The target is a DUF1488 family protein from Rhodospirillales; the chain used here may be one domain of it.

Target sequence: MTFHIDDDASLCSIEILTEAVEMAFVPGVLELRTLRDALHDAMATKSADAVLLAYSAFSRVDREFRHRITHHALSLATIRRHAVGAPHPARRAS

Starting binder, a 65-residue minibinder: MKKKSKKENLRYKLRNLLAAALSEIPDYAADIIEEAKKNGEDIKKTKKKAKKILKEAKEIKEELQ

Predicted complex (target, then binder):
């Protein structure tokens, strides 16, 4: 048995980074493939080991790709933030 | 800071993974301004975009903590 990630904020963070890597993905760049695969594993298993591997894989990505990934992650997080905080027609939240 | 269980430390690292990624934004913003300068472009528009990106990244990083 391993620790599992079950809080919404952590799961959302994994999803955001996974999508950001897909948007920045360049075929033939091994470090991007390694990061993409590690994030998908973390999302599927929600295990501590998979998340730590994703953390290591991100730190090994070249600076230019890290910047592209982070820009995409920012855009995606901003979109999700607005969708969560936006007033629903039947209720006023935020 | 307090000692954390493995579960709490993992949650912190996961949240910090996205926050750590967003911490690259200041360097990214500087890079896009420098590229605009090298290309002889009007950098005023690029600086405005960079400022917006920096603000959004800061706000989201604070929400992750």
């Amino acid at each position: 048995m391993t620790f599992h990630i079950d809080d919404d904020a952590s799961l959302c963070s994994i999803e955001i980074l996974t999508e950001a890597v897909e948007m920045a993905f360049v075929p033939g760049v091994l470090e991007l493939r390694t990061l993409r695969d590690a994030l998908h594993d973390a999302m599927a298993t929600k295990s501590a080991d998979a998340v730590l591997l994703a953390y290591s894989a991100f730190s090994r990505v070249d600076r230019e790709f890290r910047h592209r990934i982070t820009h995409h992650a920012l855009s995606l997080a901003t979109i999700r933030r607005h969708a969560v905080g936006a007033p629903h027609p039947a209720r006023r939240a935020s | 800071m307090k000692k954390k269980s493995k579960k709490e430390n993992l949650r912190y690292k996961l949240r910090n993974l996205l926050a750590a990624a967003l911490s690259e934004i200041p360097d990214y913003a500087a890079d896009i301004i420098e590229e605009a300068k090298k290309n002889g472009e009007d950098i005023k528009k690029t600086k405005k975009k960079a400022k917006k990106i920096l603000k959004e990244a800061k706000e989201i990083k604070e929400e992750l903590q």

The structures and the binding outcomes here are all computed, not measured, so experiments could disagree with them.

The first candidate carries L14M/Y28K, and this variant is predicted to engage the target more strongly than the starting design does. It becomes the template. Both substitutions are in the binder's first helix. Leu14 makes only slight contact with the target, whereas Met14 lies against target Ser10, Ile14 and Lys46. Tyr28 contacts target His67 and His71 and hydrogen-bonds to His71; Lys28 keeps the contacts but loses the hydrogen bond. Nearby, binder Arg11 gains a backbone hydrogen bond to target Ser10. The longer, flexible Met side chain may account for the gain, but the two substitutions are not separated.

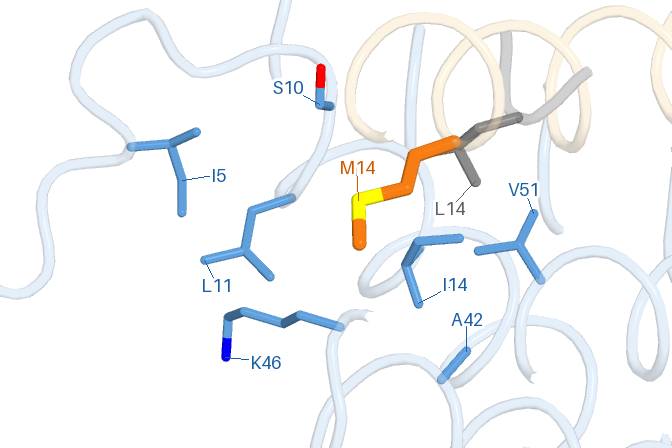
Close-up of L14M with target residues Ser10, Ile14, Lys46 and Val51 among those drawn; the old side chain is gray, the new one orange and the target's residues blue. Only one of the repeated predictions is pictured each time, with dashes for its possible hydrogen bonds; the text counts only contacts that most of the models share.

Predicted effect on affinity, L17F: strongly beneficial. The substitution is carried forward. Leu17, in the middle of helix 1, touches target Leu17, Ala54 and Tyr55, and its backbone hydrogen-bonds to Tyr55. Phe17 gives up that hydrogen bond but keeps the three contacts and adds target Leu39 and Phe58. The larger aromatic side chain probably fills this greasy patch better.

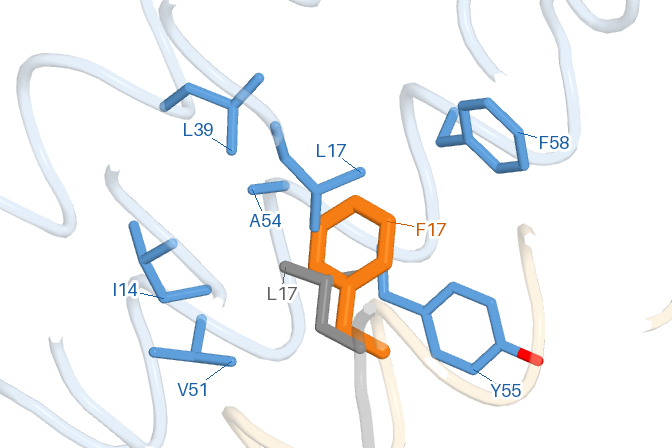
Close-up of L17F with target residues Leu17, Leu39, Ala54, Tyr55 and Phe58 among those drawn.

Predicted binding affinity following E24L turns out much lower, and the template stays as it is. Glu24, further along helix 1, lies against target Arg66 and forms a salt bridge with it. The model finds no reliable placement for the Leu24 variant, so there are no new contacts to compare. Leu has no charge to pair with Arg66, which is the likely reason for the drop.

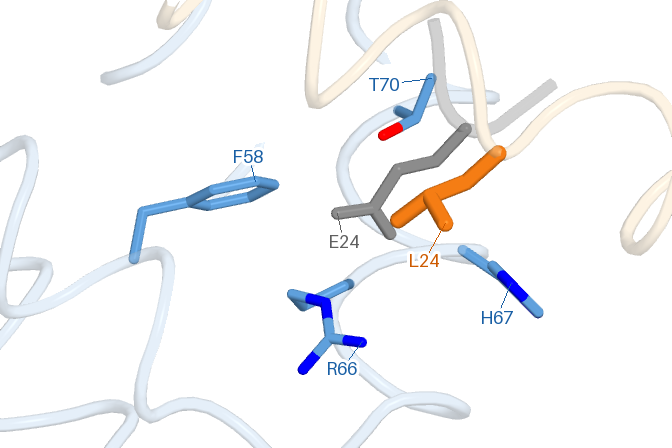
Close-up of E24L with target residues Phe58, Arg66, His67 and Thr70.

Adding M14A to the template should make binding much weaker, so Met14 is kept. In the template it now rests against target Ser10, Leu11, Ile14 and Val51. The Ala14 variant has no pose that can be trusted. Ala is far smaller than Met and probably leaves much of this mostly nonpolar surface uncovered.

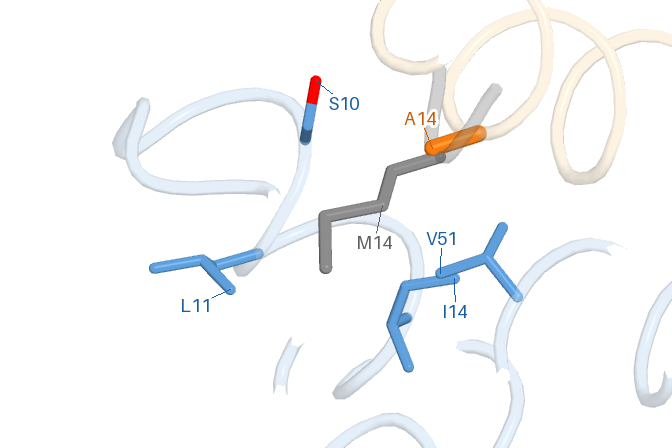
Close-up of M14A with target residues Ser10, Leu11, Ile14 and Val51.

The E24L/K28F variant is predicted to engage the target much less strongly than the template does, and it is dropped. Glu24 holds the salt bridge to target Arg66, and Lys28 sits against target His67 and His71. The variant's pose is too uncertain to read. E24L alone is already predicted to be severely damaging, so this candidate says little about Phe at position 28.

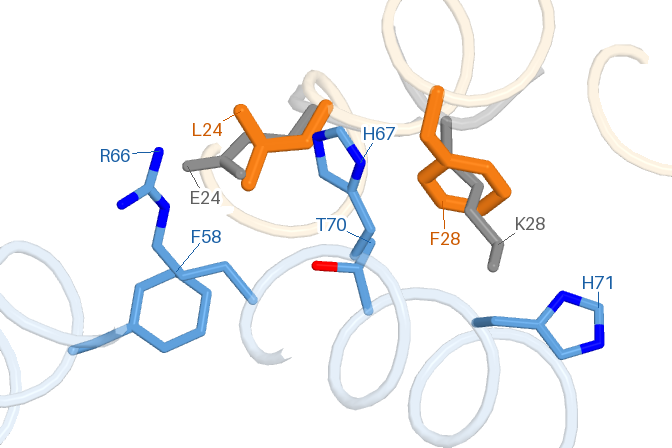
Close-up of E24L/K28F with target residues Arg66, His67 and His71 among those drawn.

Predicted effect on affinity, D27N/E56D: strongly detrimental. The template is unchanged. Asp27, in helix 1, only grazes target Arg63 and His67, while Glu56, in helix 2, contacts target Leu74. D27N removes a negative charge, and E56D keeps the charge on a shorter side chain. With no dependable pose for the variant, the contacts do not explain so large a loss, nor which substitution causes it.

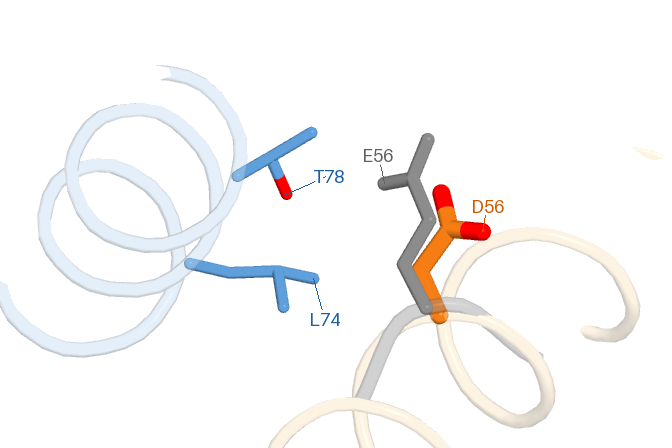
Close-up of E56D with target residues Leu74 and Thr78.

Predicted binding affinity following K13Y turns out lower, though not drastically so, and Lys13 stays. This residue is in the first half of helix 1, against target Ala48, Val51 and Leu52. Tyr13 touches the same three residues, but the backbone hydrogen bond from binder Arg11 to target Ser10 disappears. The bulkier ring may fit less comfortably here.

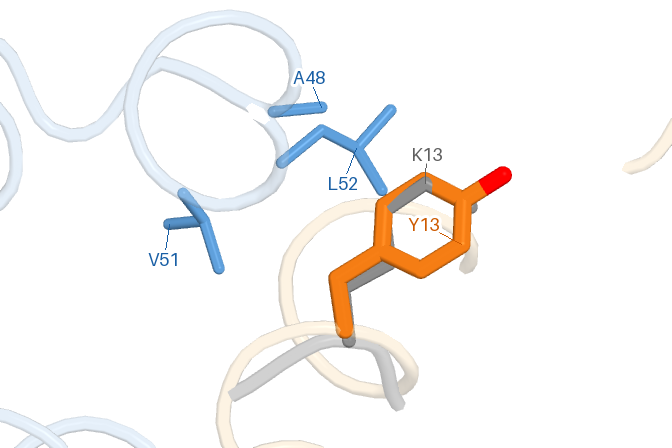
Close-up of K13Y with target residues Ala48, Val51 and Leu52.

Adding E24L/I25L to the template should make binding much weaker, so neither substitution is kept. Glu24 makes the salt bridge to target Arg66; its neighbor Ile25 lies against target Thr70 and Leu74. The model cannot place this variant with confidence. E24L alone could account for the result, which leaves the effect of swapping Ile25 for the similarly greasy Leu unknown.

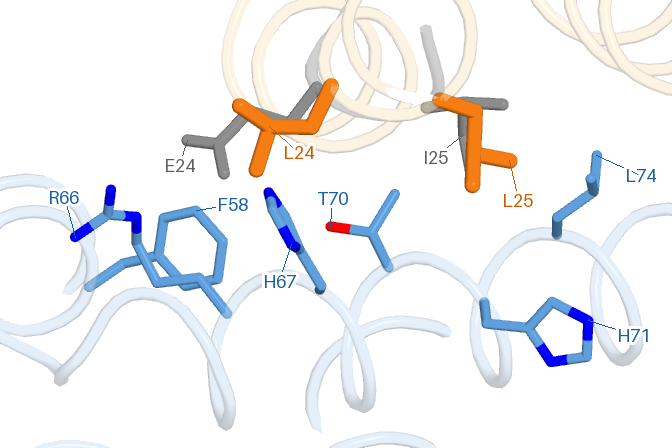
Close-up of E24L/I25L with target residues Arg66, Thr70 and Leu74 among those drawn.

The I25V/A57P variant is predicted to engage the target much less strongly than the template does, and it is not carried forward. Ile25 contacts target Thr70 and Leu74, and Val25 would be slightly smaller. Ala57, in helix 2, only brushes target Leu74. No firm pose emerges for the variant. Proline tends to disrupt a helix, so A57P is a plausible culprit, but the pair is not separated.

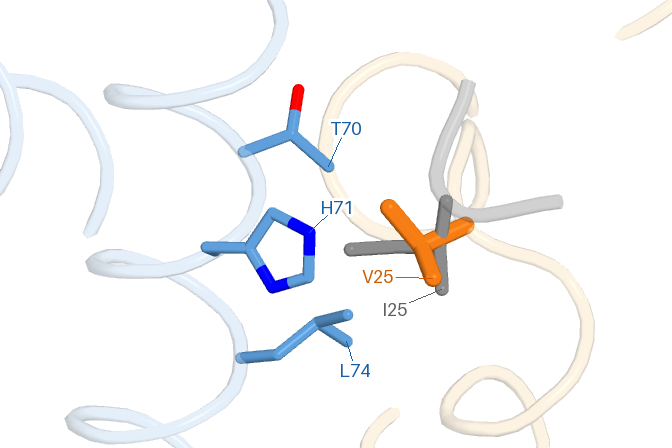
Close-up of I25V with target residues Thr70, His71 and Leu74.

Predicted effect on affinity, D31E/I53K: strongly detrimental. The template stands. Asp31, late in helix 1, pairs with target Arg63 and hydrogen-bonds to target His67; Glu31 keeps the salt bridge but loses the hydrogen bond. In helix 2, Ile53 sits against target Leu74, while Lys53 contacts target His71 instead. Binder Arg11 also loses its backbone hydrogen bond to target Ser10. A charged Lys is probably a poor substitute for Ile beside Leu74, though D31E may contribute.

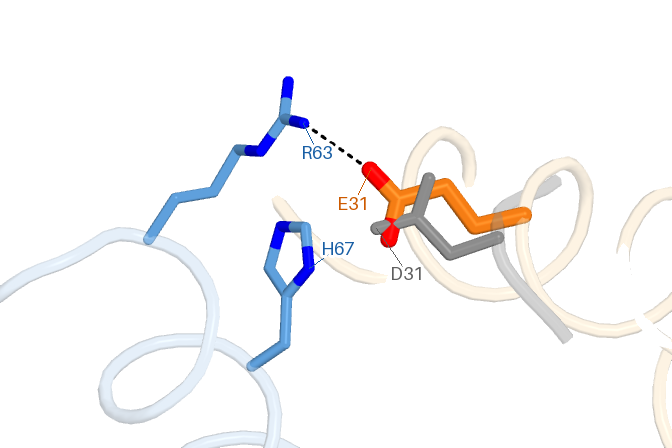
Close-up of D31E with target residues Arg63 and His67.

Predicted binding affinity following F17D/D31S turns out much lower, and both original residues remain. Phe17 covers target Leu17, Leu39, Ala54, Tyr55 and Phe58, and Asp31 has its salt bridge to Arg63 and hydrogen bond to His67. The variant has no pose worth interpreting. Asp17 would put a charge in a greasy patch and Ser31 cannot form a salt bridge, so either change could be responsible.

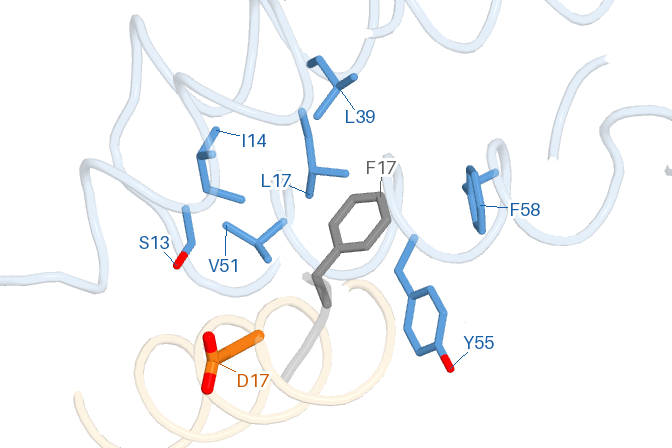
Close-up of F17D, with the variant laid onto the earlier design's pose and target residues Leu17, Leu39, Tyr55 and Phe58 among those drawn.

Adding E24K/I25A to the template should make binding much weaker, so the template is retained. Glu24 is the salt-bridge partner of target Arg66, and Ile25 covers target Thr70 and Leu74. The variant's placement is unreliable. Lys24 would set a positive charge facing Arg66, where repulsion is likely, but the smaller Ala25 may also cost contact.

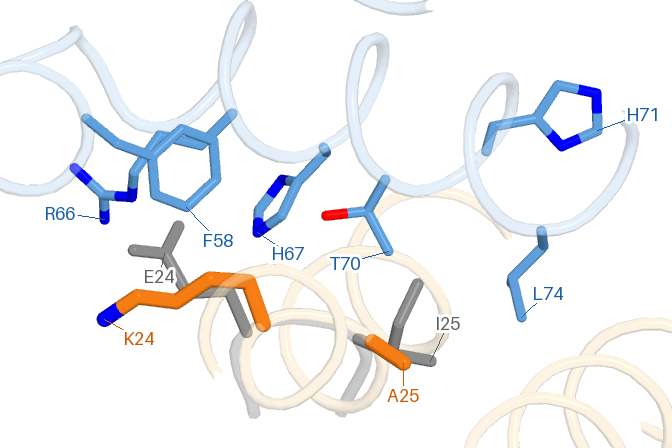
Close-up of E24K/I25A with target residues Arg66, Thr70 and Leu74 among those drawn.

The M14R/I53L variant is predicted to engage the target much less strongly than the template does, and it is set aside. Met14 nestles against target Ser10, Leu11, Ile14 and Val51; Ile53 touches target Leu74. No trustworthy pose is available for the pair. Arg14 would bring a charge to a largely nonpolar spot, probably the more disruptive change, since I53L swaps one greasy residue for another.

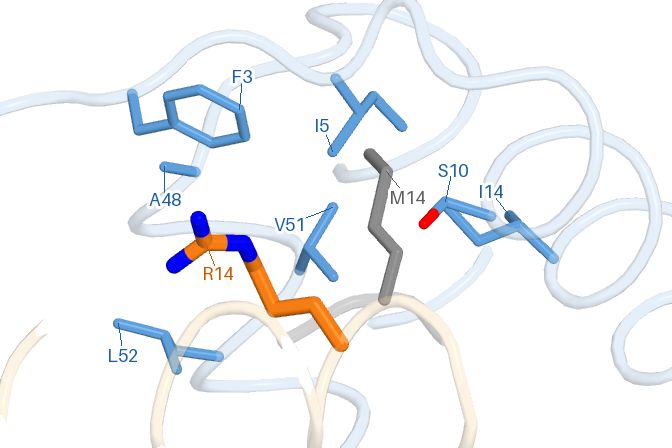
Close-up of M14R with target residues Ser10, Ile14, Ala48 and Val51 among those drawn.

Predicted effect on affinity, E24Q/E63D: strongly detrimental. Neither substitution is adopted. Glu24 pairs with target Arg66, and Glu63, near the end of helix 2, pairs with target Arg81. The model does not settle on a pose for the variant. Gln is close to Glu in size but neutral, so losing the charge opposite Arg66 is a likely cause; Asp63 at least keeps its charge.

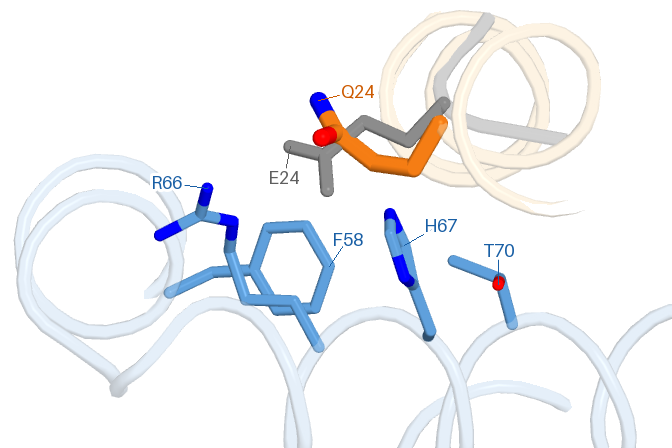
Close-up of E24Q with target residues Phe58, Arg66, His67 and Thr70.

Predicted binding affinity following K28A/I32D turns out higher, and this candidate becomes the template. Ala28 still touches target His67 and His71, as Lys28 does. Ile32, one helical turn further on, has no steady contact with the target, while Asp32 just reaches His71. A negative charge near the histidines may help, but the contacts change so little that they do not really explain the gain or divide it between the two substitutions.

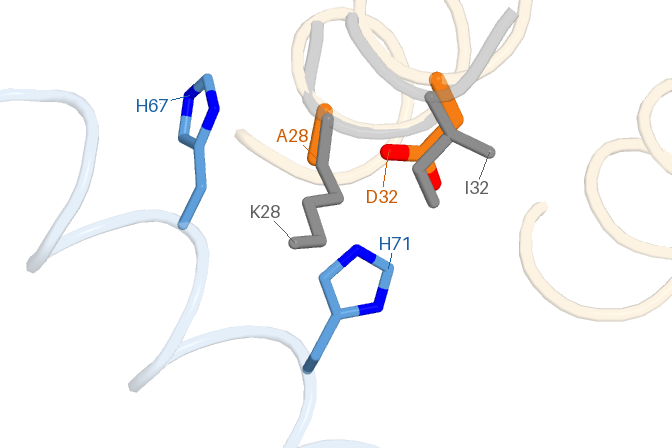
Close-up of K28A/I32D with target residues His67 and His71.

Adding K13Y/E63D to the new template should make binding weaker, so it is not carried forward. Tyr13 keeps Lys13's contacts with target Ala48 and Leu52 and adds Val51. Asp63 preserves both the contact and the salt bridge with target Arg81. Binder Glu24 gains a hydrogen bond to target His67, but Met14 loses its contact with target Leu11. The result agrees with K13Y alone, so Tyr13 is the likelier source of the loss.

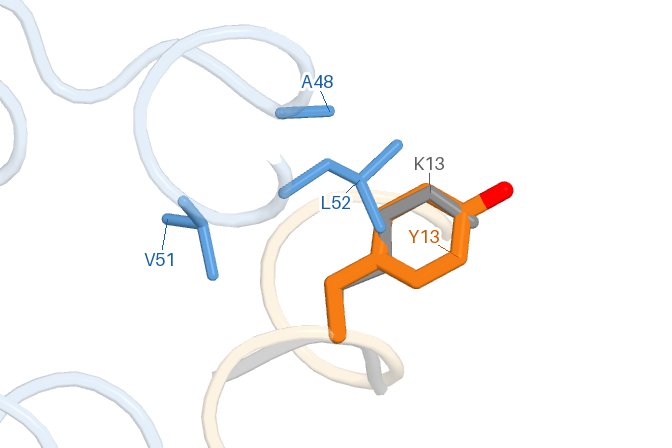
Close-up of K13Y with target residues Ala48, Val51 and Leu52.

The best design overall is the K28A/I32D candidate. Relative to the starting binder it carries L14M, L17F, Y28A and I32D, and it is predicted to bind far more strongly.

Final binder: MKKKSKKENLRYKMRNFLAAALSEIPDAAADDIEEAKKNGEDIKKTKKKAKKILKEAKEIKEELQ

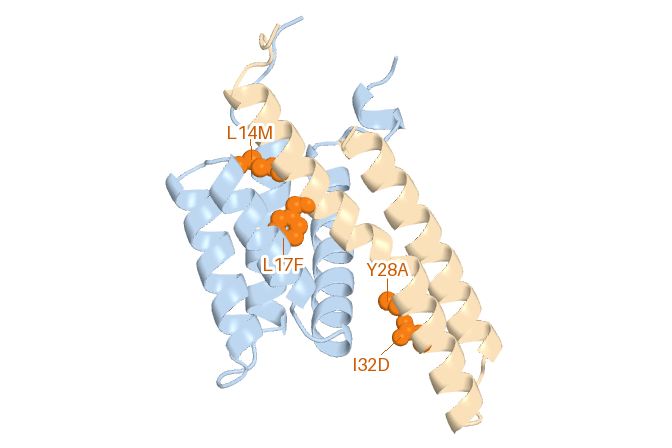
The whole final complex, with the target in pale blue, the binder in pale orange and the side chains that differ from the start as orange spheres.

The predictions favor a binder whose first helix presents a greasy face edged with negative charge. Position 17 wants a large aromatic: Phe, set among target Leu17, Leu39, Ala54, Tyr55 and Phe58, brings a large predicted gain by itself. Position 14 wants a long, nonpolar side chain such as Met; Ala alone is predicted to be very costly, and Arg fails too, though alongside I53L. Position 24 wants Glu opposite target Arg66. Leu fails there by itself, and Lys and Gln fail in pairs.

Asp31 is best left facing target Arg63 and His67, and Ile25 against Thr70 and Leu74, although their replacements are only seen in combinations. Lys13 is preferred to Tyr. Position 28 seems more forgiving: Lys and then Ala each appear in an improved pair, so a small residue is acceptable beside the histidines. In helix 2, Ile53 suits target Leu74, and an acid at position 63 suits Arg81, with Asp able to keep that salt bridge. What to avoid is charge in the greasy patches, loss of the negative charge facing Arg66 and, more tentatively, proline within helix 2.